Mutating a minibinder against a bacterial outer membrane protein

The target was a bacterial outer membrane protein beta-barrel domain-containing protein.

Target sequence: MKRLLIPLALAVATPAAAVEYLDDSPYARRRSLILTVGPGATYSERISGDAAVSGLAGQLDLGAAITVGYEGDEVFLLARGSTGRPGEELALITGYRSMFGSESWRTFFDLGVSVRPISGPWLGPRIGFGARHTLSDHFALYGGLGFTFGFGSGLRADTELFTGLQWIIPVGSAS

Starting binder sequence: GLADEYERLAEIVADQARRLAELKRRAREGEGSREEIDREVNEANAEFPRDFLPTNARFLAAFRQL

Predicted structure:
């Protein structure tokens, strides 16, 4: 078990250090609230006791994020409702999204955690990566792949395809 | 085994996070052009799935044998 905690701690610590350092940057004035709604799907594999279950579920994300630091990195929260095999689930996902690139197309890399408090429960580290396409000053589309390894009522491995329409709302701007 | 593959996944993720953090540092401090940094980010993000996805597949295969 300690072998798994060391890599997790390193994965979480690096983005936190980057966020703290970048808060002194001139780009801090670019605060925005970002609201997300989007469909997706998750394939999960689970082992609980002697039972092994796998299956595909459709999902809907509702989310909020706030931009931080250099080039509009984000701290985000998603509420993910899903249905399929093996049934209805709720996940709460939070993390840090590193944003990269210029202009209308940007890529991102997510580090965070996913909690499934009702089904299971399970808690685990999550990563994600993908792209965001800015449609206008206030709207964007994004999509990506996510991966979670969950612990709790057994073991769980999730592979996600997620999308979203995002509404970008400037807050706290200074001129 | 399972723990070994998980550890490999975590190392791949940590390496990617460190690589991207260094590129953010270079951008902030003006080391190199924006175009050079964007190119290196695109390379990192293209290379990451090449390492991560096969290792994740081995992890899931080990997971299924529990």
């Amino acid at each position: 078990m300690k072998r798994l905690l060391i890599p997790l701690a390193l994965a979480v610590a690096t983005p936190a250090a980057a966020v703290e350092y970048l808060d002194d940057s001139p780009y801090a004035r670019r605060r925005s609230l970002i609201l997300t709604v989007g469909p997706g799907a998750t394939y999960s594999e689970r082992i609980s006791g002697d039972a092994a279950v796998s299956g595909l579920a459709g999902q809907l994300d509702l989310g909020a994020a706030i931009t931080v630091g250099y080039e509009g990195d984000e701290v985000f929260l998603l509420a993910r409702g899903s249905t399929g095999r093996p049934g209805e689930e709720l996940a709460l996902i939070t993390g840090y999204r590193s944003m990269f690139g210029s202009e209308s197309w940007r890529t991102f890399f997510d580090l965070g955690v996913s909690v499934r408090p009702i089904s299971g429960p399970w808690l685990g580290p999550r990563i994600g990566f993908g792209a965001r396409h800015t449609l206008s000053d206030h709207f964007a589309l994004y999509g990506g792949l996510g991966f979670t390894f969950g612990f709790g009522s057994g073991l769980r491995a999730d592979t996600e395809l997620f999308t979203g329409l995002q509404w970008i709302i400037p807050v706290g701007s200074a001129s | 085994g399972l723990a070994d593959e998980y550890e490999r996944l975590a190392e791949i993720v940590a390496d990617q996070a460190r690589r991207l953090a260094e590129l953010k540092r270079r951008a902030r401090e003006g080391e190199g052009s924006r175009e050079e940094i964007d190119r290196e980010v695109n390379e990192a993000n293209a290379e990451f799935p090449r390492d991560f996805l096969p290792t994740n597949a081995r992890f899931l295969a080990a997971f299924r044998q529990l």

All structures and outcomes described here were computed, and none was measured.

Round 1. F48I replaced a phenylalanine in the binder's second helix that lay against target F109, I127 and F129. Predicted binding was greatly reduced, and the starting design remained the parent sequence. The variant could not be placed reliably on the target, suggesting that isoleucine, though hydrophobic, could not span this patch as the ring did.

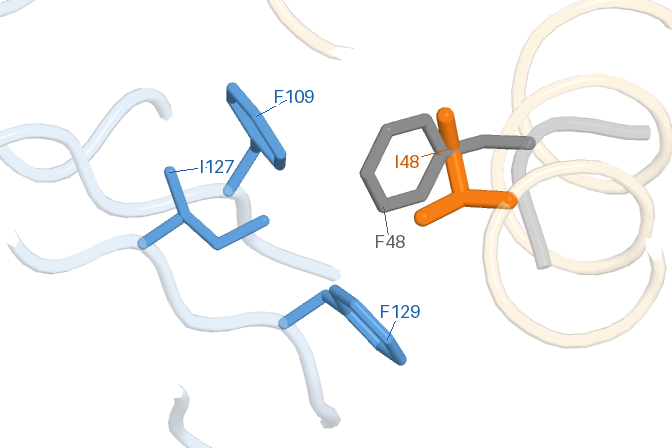
F48I beside target F109, I127 and F129, with the old side chain gray, the new one orange and target residues blue. Dashes in these pictures mark polar contacts in a single prediction; some don't hold up in repeat predictions, and the text doesn't count them.

Round 2. L53V shortened a second-helix leucine that touched target F147. The variant was predicted to bind much more weakly and was dropped. Valine made no consistent contact, probably because it lacked the reach to meet the ring.

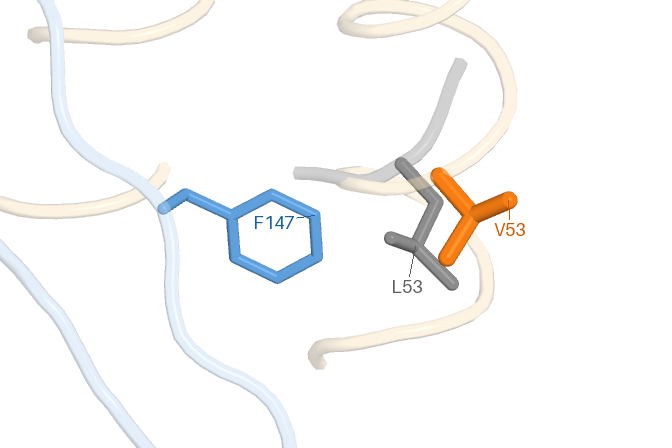
L53V and target F147.

Round 3. F63L changed a residue near the end of the second helix that contacted target E45, R46, I47, F149, L155 and R156. Predicted binding improved, and F63L entered the parent sequence. Leucine kept only target E45, I47 and L155, but binder F52, F59 and L60 gained contacts with target F149, A157 and E45, respectively. Binder Y6 lost target L4, and binder E7 lost its salt bridge to target R3. The smaller side chain may have let the second helix settle closer to the target's strands.

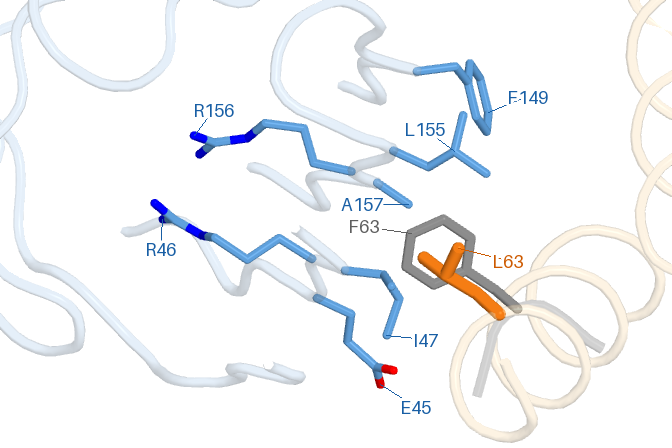
F63L among target E45, R46, I47, F149, L155, R156 and A157.

Round 4. R28K exchanged one positive side chain for another at a first-helix position resting on target Y70. Predicted binding was essentially unchanged, so the parent sequence stayed. Lysine lay against target Y21 instead, and binder Y6 regained target L4. Arginine's particular contact seemed dispensable.

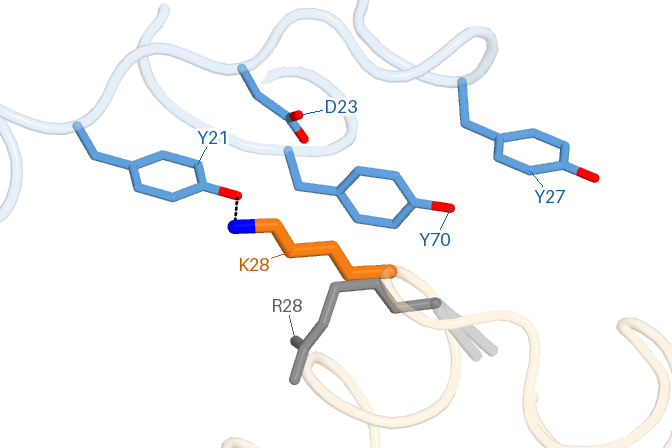
R28K with target Y21, D23, Y27 and Y70.

Round 5. L20A+F52G cut back a side chain on each helix: L20 had touched target F100 and F109, and F52 had touched target I127, F147 and F149. The pair was predicted to impair binding severely and was discarded. No reliable binding arrangement emerged. Lost hydrophobic surface and glycine's tendency to destabilize helices were both plausible causes, but the mutations' effects could not be separated.

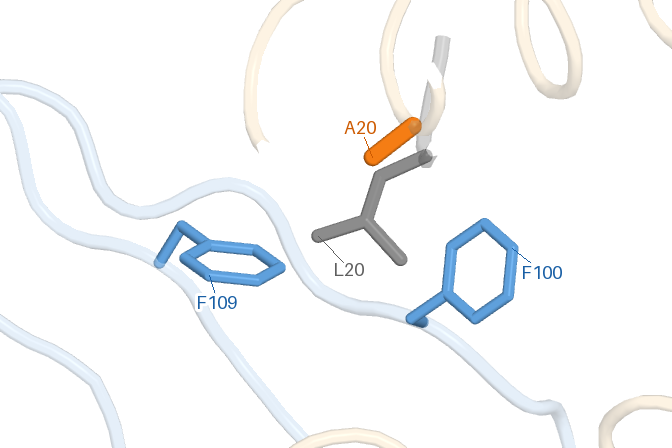
L20A beside target F100 and F109.

Round 6. L2K put a charge at the start of the first helix, where leucine grazed target L155. Predicted binding was reduced, and leucine was retained. Lysine lay against target L155 and the binder shifted, with binder K24 replacing binder R34 as the salt-bridge partner of target E71. The shift may have cost more than the closer contact gave.

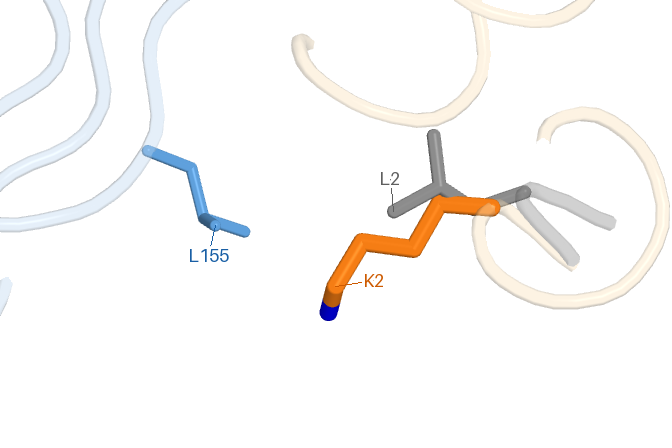
L2K and target L155.

Round 7. F52Y added a hydroxyl to the second-helix ring that met target I127, F147 and F149. This variant was predicted to bind far more weakly and was set aside. Tyrosine kept target I127 and F147 but lost F149, while binder Y6 and F59 lost target F151 and A157, respectively. A polar tip probably fitted poorly in this nonpolar patch.

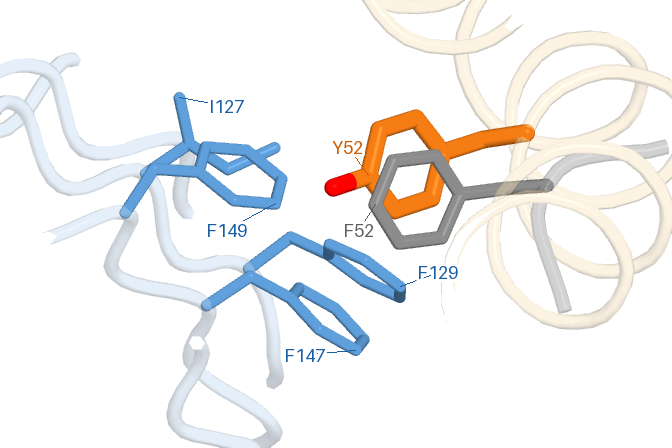
F52Y among target I127, F129, F147 and F149.

Round 8. V41L+R64W enlarged two second-helix residues: V41 had touched target F100, and R64 had lain against target E45 and formed a salt bridge with it. Predicted binding was sharply reduced, and neither mutation was kept. The binder's placement became uncertain. Crowding at position 41, loss of the charge pair, or both could have been responsible.

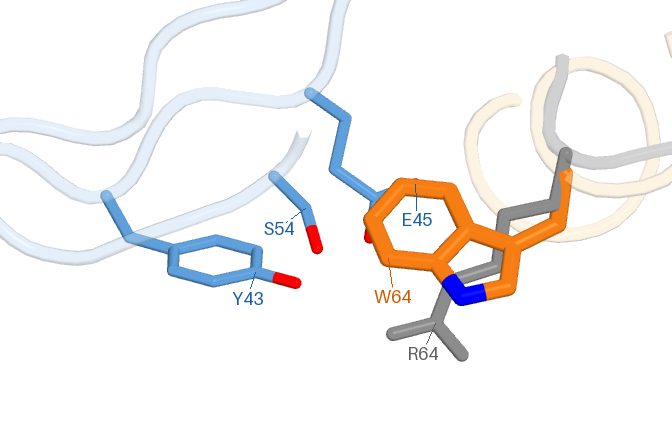
R64W near target Y43, E45 and S54, with the variant overlaid on the earlier design's pose.

Round 9. L9T+A17L altered the first helix, where L9 contacted target F149 and A17 just brushed target L111. Together they were predicted to impair binding greatly, leaving the parent sequence as it was. The new leucine met target F109 and L111, but threonine had no stable partner. Binder Y6, F52 and N56 also lost target F151, F149 and F147, respectively. Packing gained in one place apparently failed to offset losses along this aromatic strand.

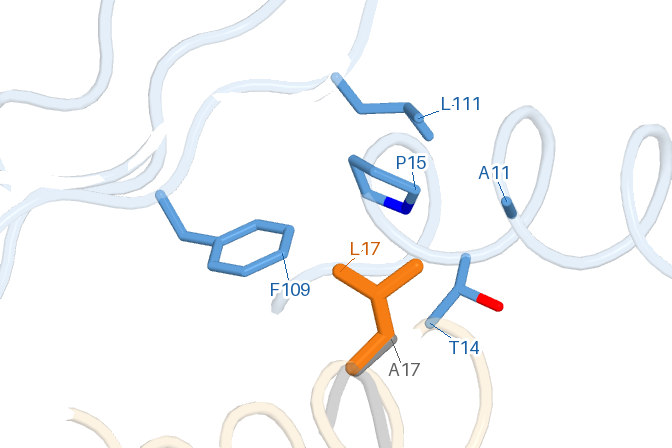
A17L with target A11, T14, P15, F109 and L111, with the old binder overlaid on the new pose.

Round 10. L63Y placed a ring where the binder's leucine touched target E45, I47 and L155. Predicted binding was greatly reduced, so leucine stayed. Tyrosine kept target I47 and L155 and hydrogen-bonded to the latter's backbone, but lost E45. As in round 3, the site seemed to suit a compact side chain better than an aromatic one.

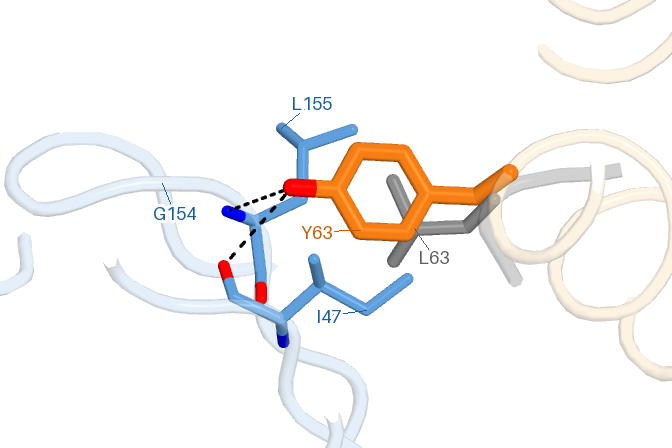
L63Y near target I47, G154 and L155, with the old binder overlaid on the new pose.

Round 11. Q16L+N56H replaced an amide on each helix, Q16 against target F109 and N56 against target F147. The variant was predicted to bind more weakly and was not carried forward. Both contacts persisted, and histidine also reached target F149, so the contacts did not explain the decline.

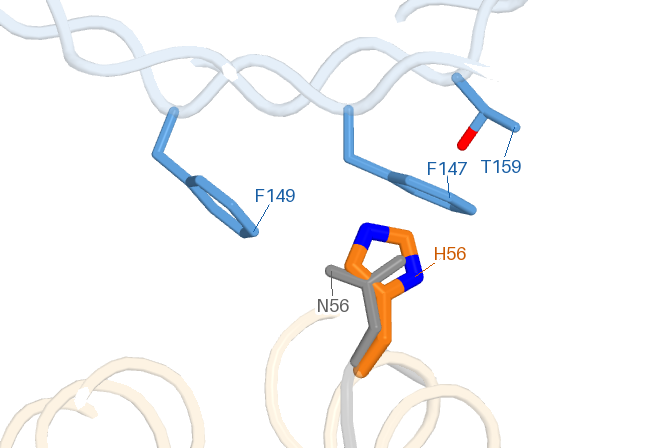
N56H near target F147, F149 and T159, with the old binder overlaid on the new pose.

Round 12. A27K+D38H changed a first-helix alanine lying against target Y70 and a second-helix aspartate in marginal contact with target G101. Predicted binding was strongly reduced, and both were dropped. Lysine only skimmed target E71, and histidine found no lasting contact. The binder moved, breaking its R34 salt bridge to target E71 and its N45 hydrogen bond to target T107. Added bulk or altered charge may have displaced it.

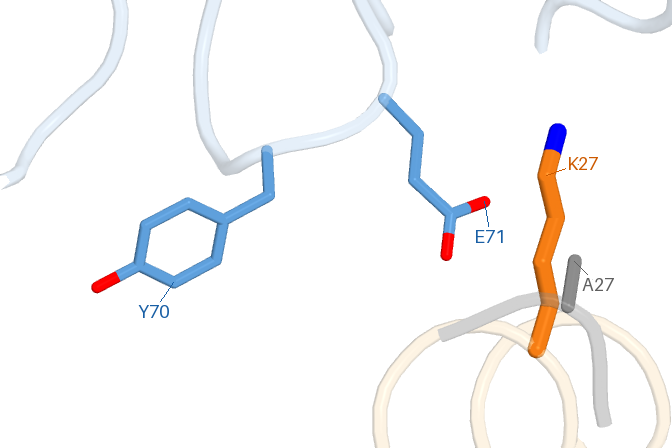
A27K beside target Y70 and E71.

Round 13. F48V put a small branched residue in place of the binder ring covering target F109, I127 and F129. It was predicted to impair binding severely and was rejected. As with isoleucine, no dependable placement was found, strengthening the inference that this patch needed a broad side chain.

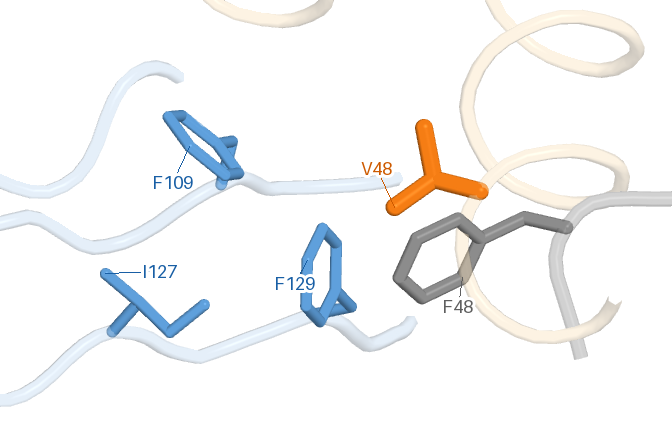
F48V beside target F109, I127 and F129.

Round 14. N56Y+L66Q changed the second-helix asparagine on target F147 and the binder's terminal leucine, which lightly touched target I47 and L155. The variant was predicted to bind more tightly and became the parent sequence. Tyrosine lay against target F147, F149 and T159 and hydrogen-bonded to T159, while glutamine settled on target I47. Binder Y6 gained packing with target L4 and L8 and a hydrogen bond to the L4 backbone, although binder F52 and F59 lost target F149 and A157, respectively. A ring with a polar tip plausibly suited the mixed surface facing position 56, but neither mutation was tested alone on that parent.

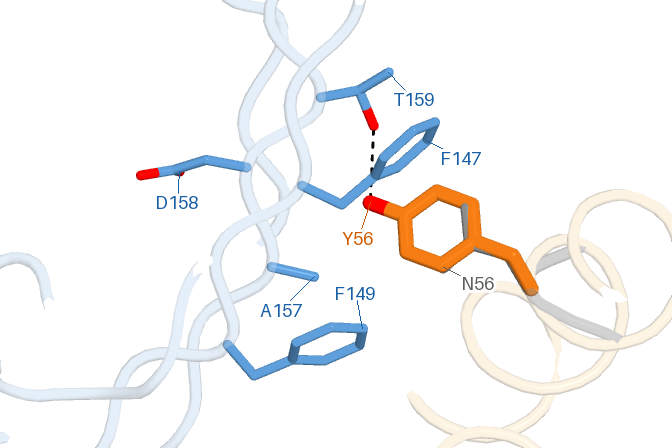
N56Y among target F147, F149, A157, D158 and T159, with the old binder overlaid on the new pose.

Round 15. Y56N+L63F restored two starting residues, where Y56 had engaged target F147, F149 and T159, and L63 had touched target E45, I47 and L155. Predicted binding was reduced, and the parent sequence kept Y56 and L63. Asparagine retained only target F147, while phenylalanine added target R46, R156 and A157. Binder R28 gained target Y21, but binder Y6 and A10 lost target L8, and binder A17 lost target P15. The result agreed with rounds 3 and 14 without revealing each reversal's share.

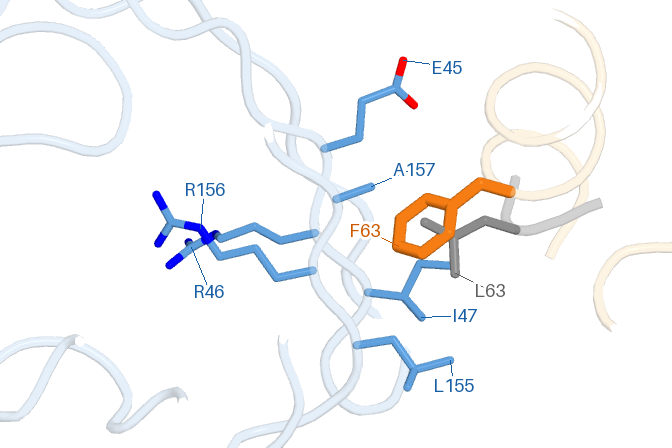
L63F among target E45, R46, I47, L155, R156 and A157.

Round 16. L23I changed a first-helix residue with no consistent target contact. Predicted binding stayed about the same, and the mutation was not adopted. Isoleucine likewise found no partner, which probably explained the tolerance, even though binder A17 lost target P15 and binder R28 lost a salt bridge to target E20.

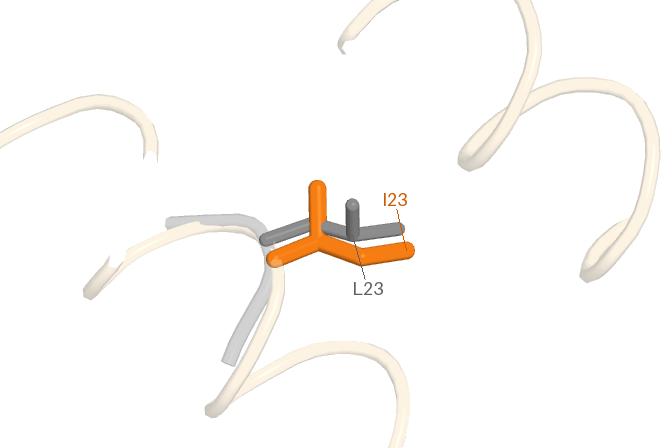
L23I, with no target residue near enough to be drawn.

Round 17. R28L removed the charge from a binder residue that lay against target E20 and Y70 and formed a salt bridge with E20. Predicted binding was largely unaffected, so arginine remained. Leucine contacted target Y27 and Y70. Binder Y6 lost its hydrogen bond to target L4, and binder A10 and A17 lost target P7 and P15, respectively. The salt bridge appeared replaceable by nonpolar packing.

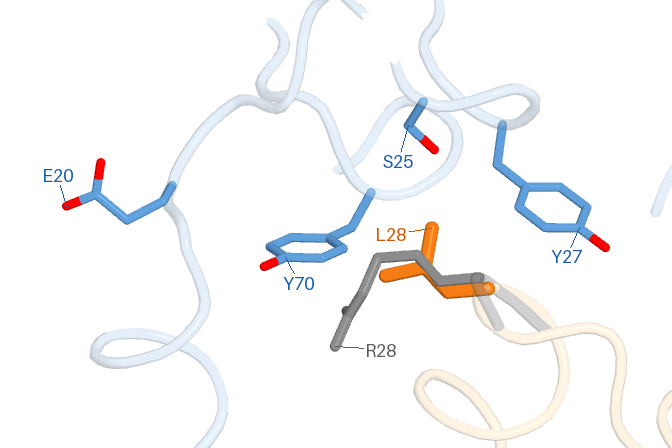
R28L with target E20, S25, Y27 and Y70.

Round 18. N45T replaced a second-helix asparagine that hydrogen-bonded to target T107. Predicted binding was effectively unchanged, and the parent sequence was retained. Threonine made only glancing contact with T107, suggesting that the bond contributed little.

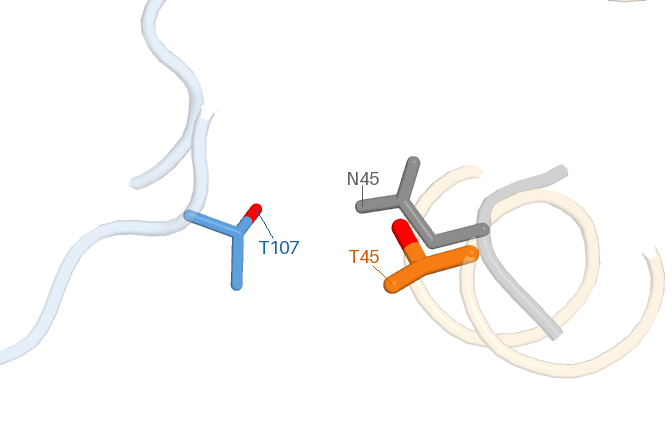
N45T and target T107.

The best design came from round 14 and carried F63L+N56Y+L66Q. It was predicted to bind much more tightly than the starting design, with a confidently modelled interface.

Final binder sequence: GLADEYERLAEIVADQARRLAELKRRAREGEGSREEIDREVNEANAEFPRDFLPTYARFLAALRQQ

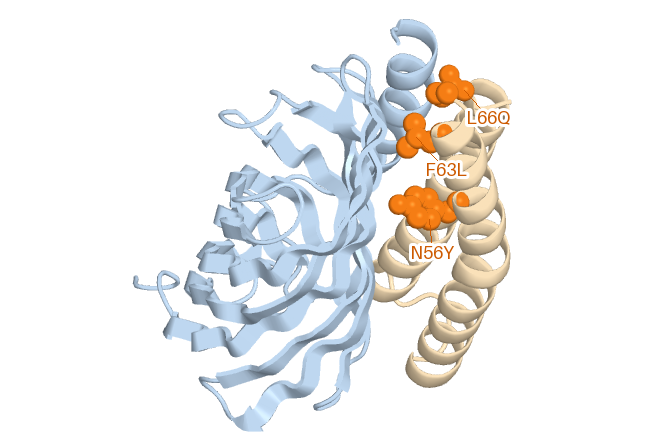
The final complex, with the target pale blue, the binder pale orange and side chains that differ from the start as orange spheres.

The predictions favored a binder that covered the hydrophobic face of the target's strands with closely fitting side chains. They preferred phenylalanine at binder position 48, against target F109, I127 and F129, and at 52, against target I127 and F147. Leucine was favored at 53, where it reached target F147, and at 63, against target E45, I47 and L155. Binder Y56, which combined aromatic packing with a hydrogen bond to target T159, was favored together with binder Q66. Keeping the binder's hydrophobic L9, L20 and V41 and its charged R64 also seemed prudent, though each was changed only as part of a pair.

The predictions disfavored smaller side chains at binder positions 48 and 53, a hydroxyl at 52, rings at 63 and lysine at 2, while positions 23, 28 and 45 tolerated the mutations tried. Overall, hydrophobic fit appeared to matter more to predicted binding than extra contacts or an individual polar bond.